# Shaping a Minibinder for a Fur Family Peroxide Stress Regulator

Target, a bacterial Fur family peroxide stress response regulator: MKSADKTHYDKPAEKLSIKQLSTILTQRGIRPSQQRLMILEYLMTHRSHPSVDMIYSALLGEVPTLSRATVYNTLNLFLEAGLVKALDIVENESRYDIVTTTHGHFKCKVCGNIFNFGVDETAMDTGDLSGFEVEEKNVYFKGICPTCLKRSRKK

Starting minibinder, 63 residues: DEIEVEEFIYYFENDDGSEVKGVLIRARVNGKSYYADFESDAYDEDFEEKAKELYEELIERVR

In silico complex, binder last:
């Protein structure tokens, strides 16, 4: 499966088949397993940029034998395979996102929520990097989200 | 009450060149997911029988 398959992007709220999830893993050289499929499905259906603890807490009720170490090791395996990336936007806590087309991340300094936004990748091009092999591009904005702004404006 | 079941059989090559054959089974009942899986040697002659037993065990567990 290609990493830029828009078909997955068009169905974020639907459950993924185990064939779809397993194929994603095997194409990247990862053995499928129950816990790996559940973690991958969680990441693909919950674009909240979760931490290890968030994933662990969400899945523990379905997999009582799940450990934080398993979640951590699985995320590292996904990082090494290019399925996810670690976001540097939250101090002292790794957050994870499925690798998709380039997009930006906005962190609200009041509520701490991270929001996705679209980025025109062509607007990021510069001739100053001619001849460079660019392996990663990130766009991070920080500020105050509309909800928190409304609360600050109440009086 | 309705059980939705999916089964996926895969092959995987270890770093040393040996191959394994595996199966993942997922049963969904009332919005909850239950899984079962196993792996064996890619040439295990009893693989299909073992997979059928695993499938039946999972179905009994979720009833």

The binder lays three strands across the target's helices and loops. The site includes nonpolar target residues I18, L37 and M38, a loop from G29 to S33, and polar groups such as Q34 and E41.

All structures and binding effects here come from computation, not experiment. Every mutation is made in the binder, on the working design, meaning the best so far.

## Design 1

Problem: Binder E6 touches target S17 and I18, hydrogen bonding to the I18 backbone, while binder Y10 rests on target P32. Is the E6L+Y10K variant a weaker or stronger partner?

Solution: Much weaker, the prediction says, and no reliable pose emerges. Leucine's side chain cannot make that hydrogen bond and lysine offers proline no ring, so either could be responsible.

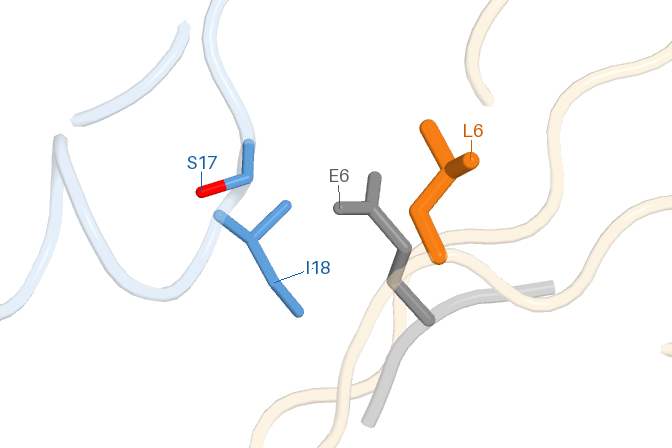
E6L, overlaid on the earlier pose, near target S17 and I18, with the old side chain gray, the new orange and target residues blue. Here and below, any dashes link polar atoms that lie close in one sampled model; the text counts only contacts that most of the models share.

## Design 2

Problem: Binder L24 lies against target S33 and L37, and binder E39 forms a salt bridge with target R31. Is it true that L24H+E39F would leave binding unaffected?

Solution: No, predicted binding drops, and the binder's placement becomes uncertain. Added polarity at a nonpolar contact and the lost charge pair are both plausible causes.

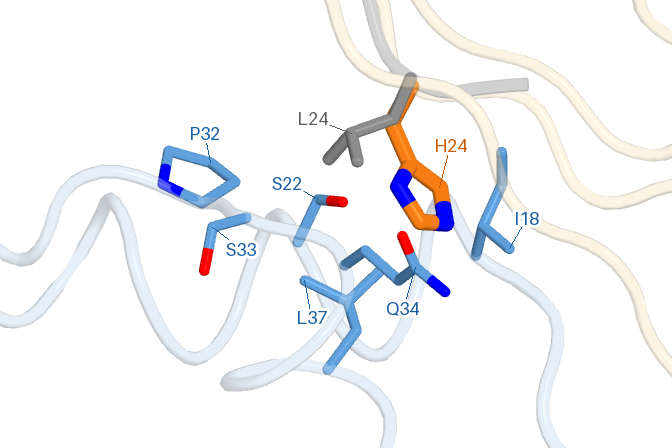
L24H, overlaid on the earlier pose, near target S33, Q34 and L37.

## Design 3

Problem: Binder E7 grazes target I18, and binder F8 covers target I18, K19 and S22. Does E7Y+F8M gain or lose affinity?

Solution: Neither; computed affinity is about unchanged, and the starting design stays. Binder Y7 remains peripheral, while M8 keeps target K19 and S22 but releases I18. A new salt bridge from binder E4 to target K15 may offset packing lost here and elsewhere.

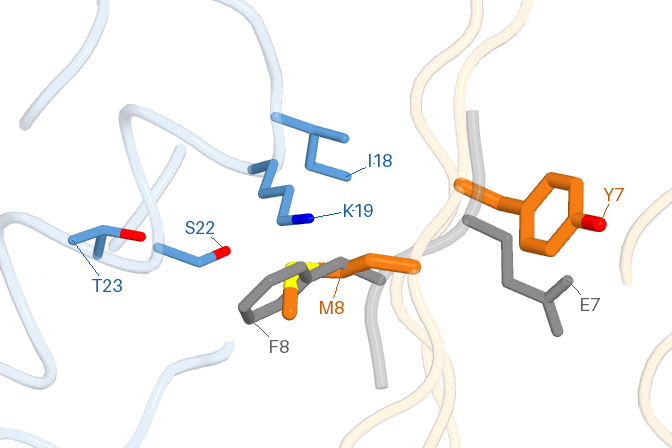
E7Y+F8M beside target I18, K19 and S22.

## Design 4

Problem: Binder F12 lies along target G29, I30 and R31, and binder L24 meets target S33 and L37. Is F12V+L24Y a weaker or stronger partner?

Solution: Far weaker in the model, with no dependable pose. Valine may be too short to cover the loop, or tyrosine too bulky for its spot.

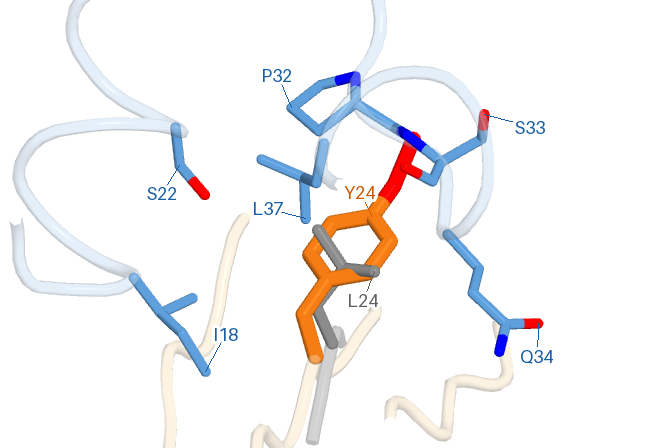
L24Y near target P32, S33, Q34 and L37.

## Design 5

Problem: Binder R26 hydrogen bonds to the target's L16 backbone, touches I18 and pairs with E41. Binder Y35 contacts target Q34 and M38. Would R26H+Y35R leave binding unaffected?

Solution: Yes, predicted binding is essentially unaffected, and neither mutation is kept. Binder H26 retains only target I18, and binder R28 also loses target E41. Binder R35 preserves tyrosine's contacts and adds a salt bridge to target E62, which may compensate alongside new hydrogen bonds from the binder's backbone to target Q34.

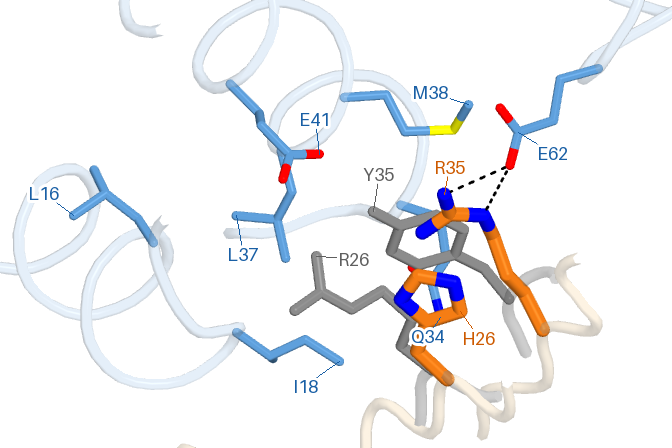
R26H+Y35R among target I18, Q34, M38, E41 and E62.

## Design 6

Problem: Binder R26 engages target L16, I18 and E41, and binder Y35 sits against target Q34 and M38. Does R26K+Y35F gain or lose affinity?

Solution: It loses predicted affinity and has no trustworthy pose, although charge and ring are both preserved. The contacts do not explain why this pair fares worse than R26H+Y35R.

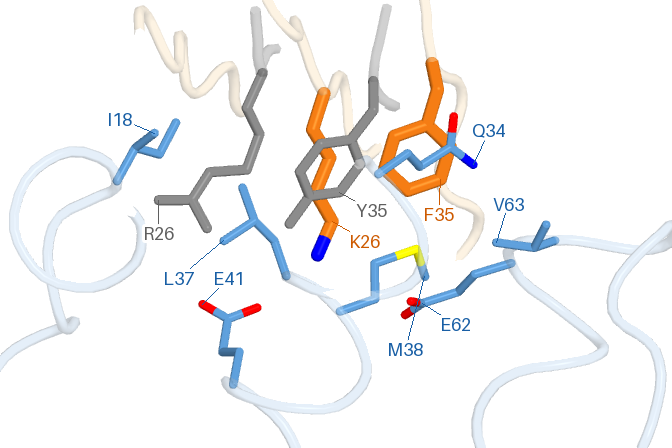
R26K+Y35F among target I18, Q34, M38 and E41.

## Design 7

Problem: Binder F8 leans on target I18, K19 and S22, and binder L24 on target S33 and L37. Is F8S+L24G a weaker or stronger partner?

Solution: Weaker, by prediction, with its position unresolved. Both mutations remove nonpolar surface that probably seats the sheet, and glycine may also loosen the second strand.

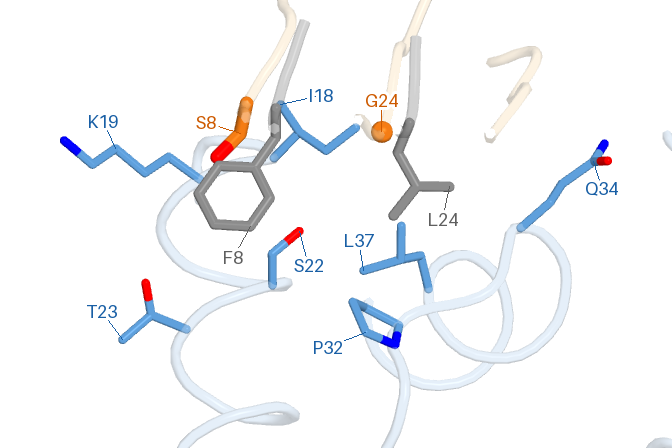
F8S+L24G facing target I18, K19, S22 and L37.

## Design 8

Problem: Binder N14 hydrogen bonds to target R31, and binder R26 reaches target L16, I18 and E41. Is it true that N14Y+R26L would leave binding unaffected?

Solution: No, modelled binding falls, and no clear pose results. Lost polar contacts may contribute, though Design 5 shows that binder R26 can be replaced in some settings.

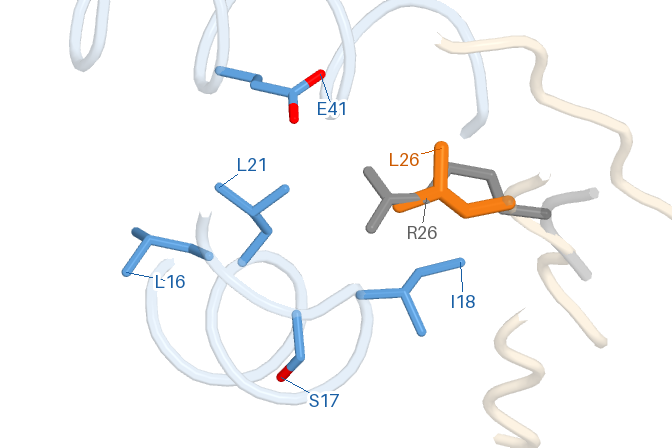
R26L near target L16, I18 and E41.

## Design 9

Problem: Binder Y35, on the third strand, touches target Q34 and M38. Does Y35W gain or lose affinity?

Solution: It gains predicted affinity and becomes the working design. Tryptophan keeps those contacts and extends to target I18 and L37. Its larger ring probably covers the nonpolar patch on these helices more fully, and with no accompanying mutation, the credit belongs here.

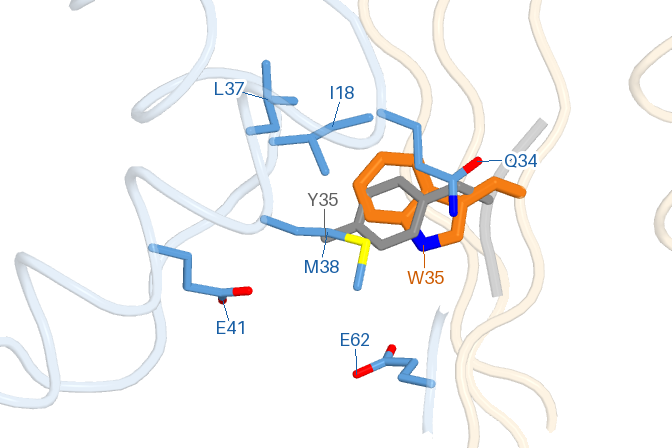
Y35W with target I18, Q34, L37 and M38.

## Design 10

Problem: Binder F12 covers target G29, I30 and R31, while binder W35 spans target I18, Q34, L37 and M38. Is F12V+W35L a weaker or stronger partner?

Solution: Much weaker, as computed, and the binder cannot be placed reliably. Trading both rings for smaller branched side chains likely strips away packing, though their separate shares are unknown.

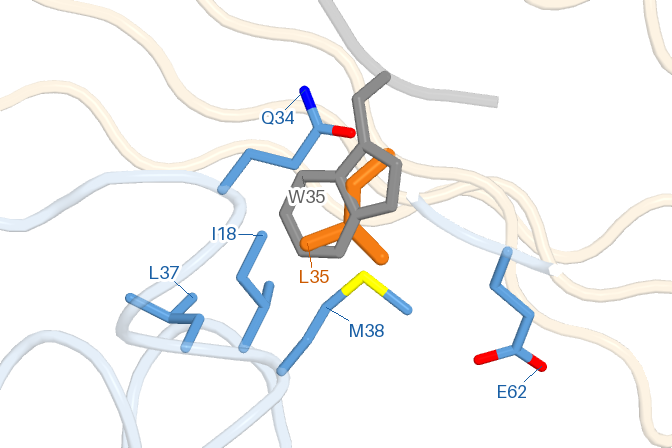
W35L with target I18, Q34, L37 and M38.

## Design 11

Problem: In the working design, binder L24 touches target P32, S33 and L37. Would L24V leave binding unaffected?

Solution: No, binding is expected to drop. Valine reaches only target L37, and a new hydrogen bond from binder D37 to the target's Q34 backbone does not make up the difference. This position seems to need leucine's reach as well as its nonpolar character.

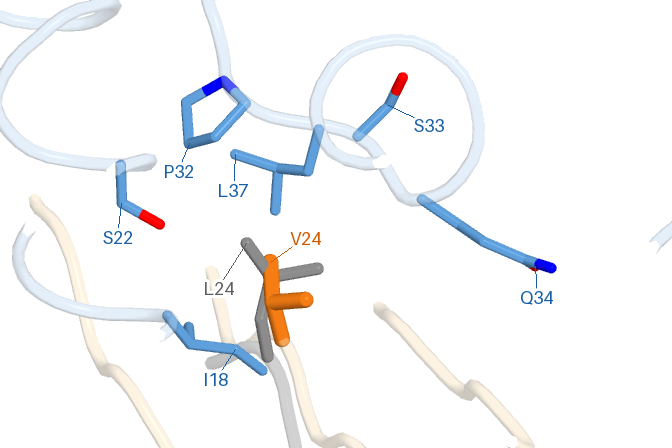
L24V beside target P32, S33 and L37.

## Design 12

Problem: Binder F12 rests on target G29, I30 and R31, and binder R26 contacts target L16, I18 and E41. Does F12D+R26W gain or lose affinity?

Solution: It loses a great deal of predicted affinity, leaving no credible pose. Aspartate puts a small charged group where a ring lay, and tryptophan cannot form a salt bridge with target E41. Either could hurt.

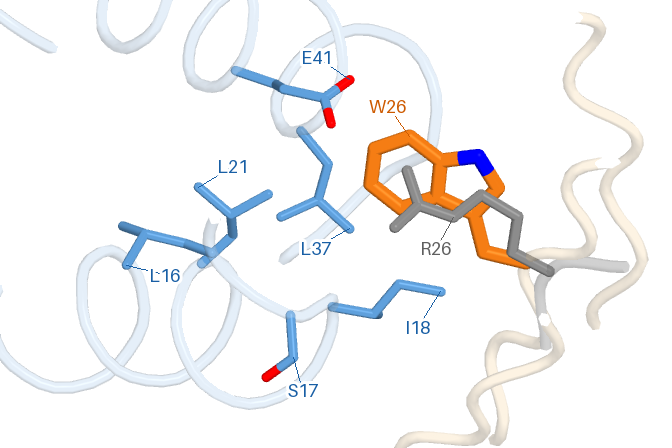
R26W near target L16, I18, L37 and E41.

## Design 13

Problem: Binder F8 sits against the target helix bearing I18, K19 and S22. Is F8K a weaker or stronger partner?

Solution: Weaker, the model suggests. Lysine touches the same residues, so the contacts alone do not explain this. Its positive charge may be unwelcome beside target K19 and nonpolar I18, a problem the uncharged methionine of Design 3 would avoid.

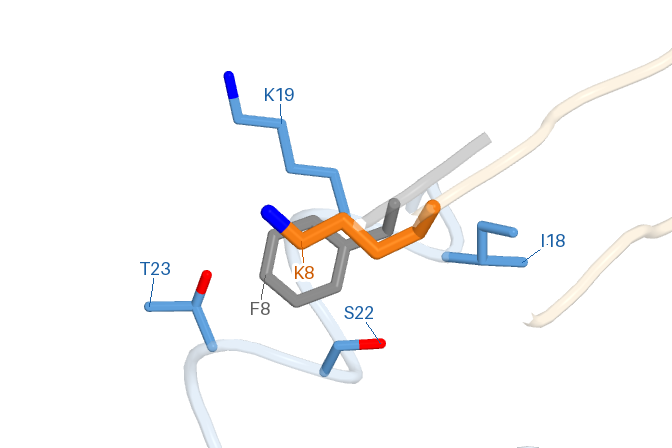
F8K beside target I18, K19 and S22.

## Design 14

Problem: Neither binder E13 nor binder D37 touches the target consistently. Is it true that E13K+D37E would leave binding unaffected?

Solution: No, predicted binding rises, and both mutations join the working design. Binder E37, a carbon longer than aspartate, now lies against target Q34 and hydrogen bonds to its backbone. Binder K13 still makes no lasting contact. The added reach is a plausible explanation, but the charge reversal could also contribute.

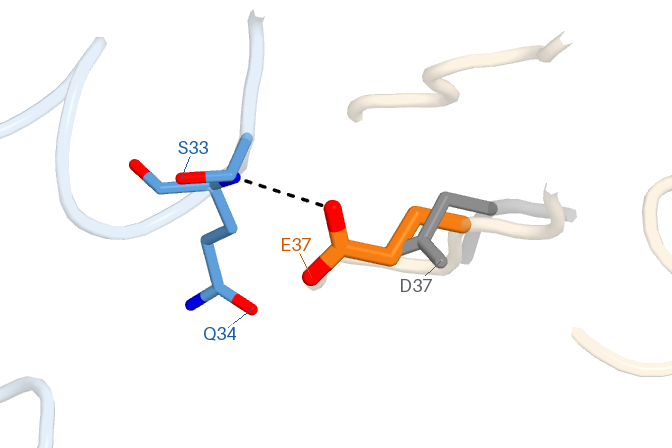
D37E next to target S33 and Q34.

## Design 15

Problem: Binder Y10 rests on target P32, and binder S33 only brushes target E62. Does Y10W+S33N gain or lose affinity?

Solution: It gains computed affinity, and both mutations are carried forward. Binder W10 stays on target P32. Binder N33 settles against target E62 and hydrogen bonds to it, and binder W35 gains a hydrogen bond there too. The broader ring and new bonds may together outweigh losing binder R28's salt bridge to target E41 and binder E39's packing against target R31.

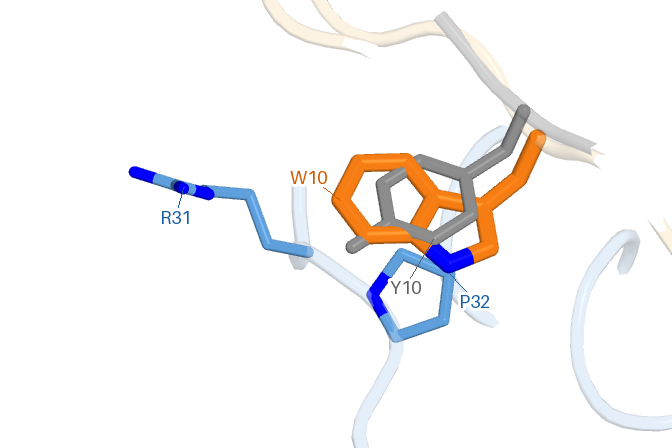
Y10W next to target R31 and P32.

## Design 16

Problem: Binder E6 still touches target S17 and I18 and hydrogen bonds to the I18 backbone. Is E6L alone a weaker or stronger partner?

Solution: Far weaker, by prediction, with no settled pose. This isolates one mutation from Design 1. Leucine could in principle suit target I18, so the loss suggests that glutamate's hydrogen bond anchors the first strand.

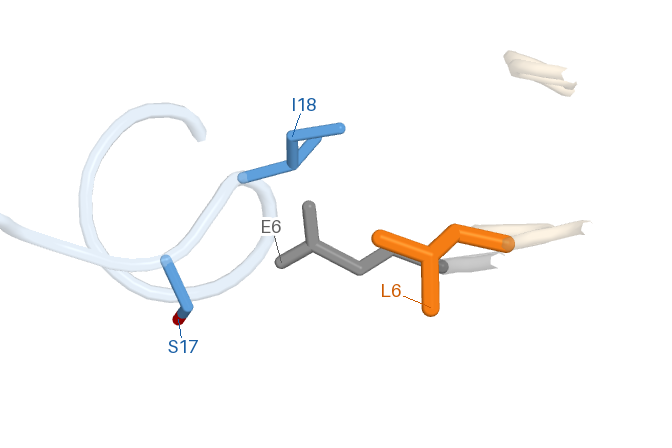
E6L beside target S17 and I18.

## Design 17

Problem: Binder F12 lies across target G29, I30 and R31. Does F12A gain or lose affinity?

Solution: It loses predicted affinity and is set aside. Alanine keeps only target R31, which binder W10 now also touches. Covering the loop probably takes a large side chain, consistent with the losses in the pairs containing F12V or F12D.

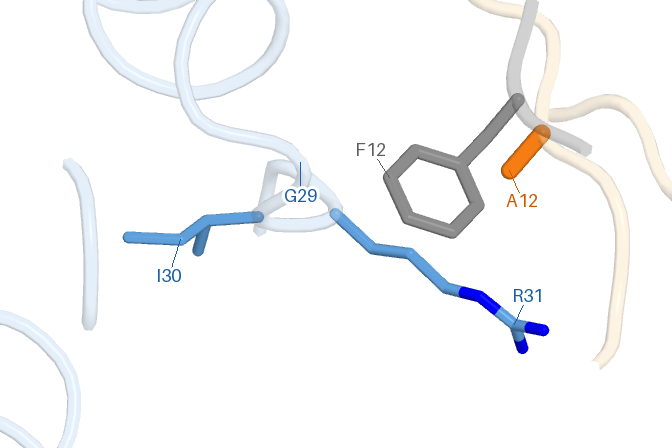
F12A against target G29, I30 and R31.

## What this target wants

The best design carries Y10W+E13K+S33N+Y35W+D37E. It is predicted to bind far better than the start, with a confidently modelled interface.

Final sequence: DEIEVEEFIWYFKNDDGSEVKGVLIRARVNGKNYWAEFESDAYDEDFEEKAKELYEELIERVR

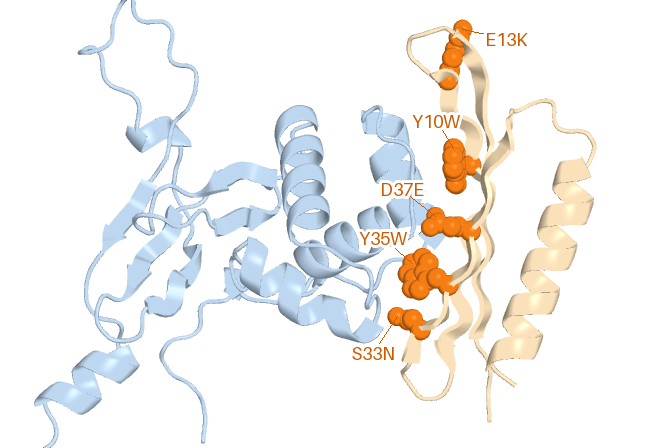
The final complex, with the target pale blue, the binder pale orange and side chains that differ from the start as orange spheres.

The predictions favor broad nonpolar coverage: tryptophan at binder position 35 over target I18, Q34, L37 and M38, leucine at binder 24 reaching target S33 and L37, and phenylalanine at binder 12 along the target's G29 to R31 loop. Binder position 8 suits phenylalanine, or perhaps methionine, and position 10 an aromatic ring against target P32.

They also favor polar side chains long enough to reach their partners. The clearest is binder E6, bonded to the backbone of target I18. Binder E37 at the target's Q34 backbone and binder N33 at target E62 look helpful, though each arrives with another mutation. Binder N14 and E39 at target R31, and binder R26 at target E41, persist but are never tested alone.

The predictions argue against replacing binder E6 with a nonpolar residue, shrinking binder positions 12, 24 or 35, and placing a positive charge at binder position 8, beside target K19.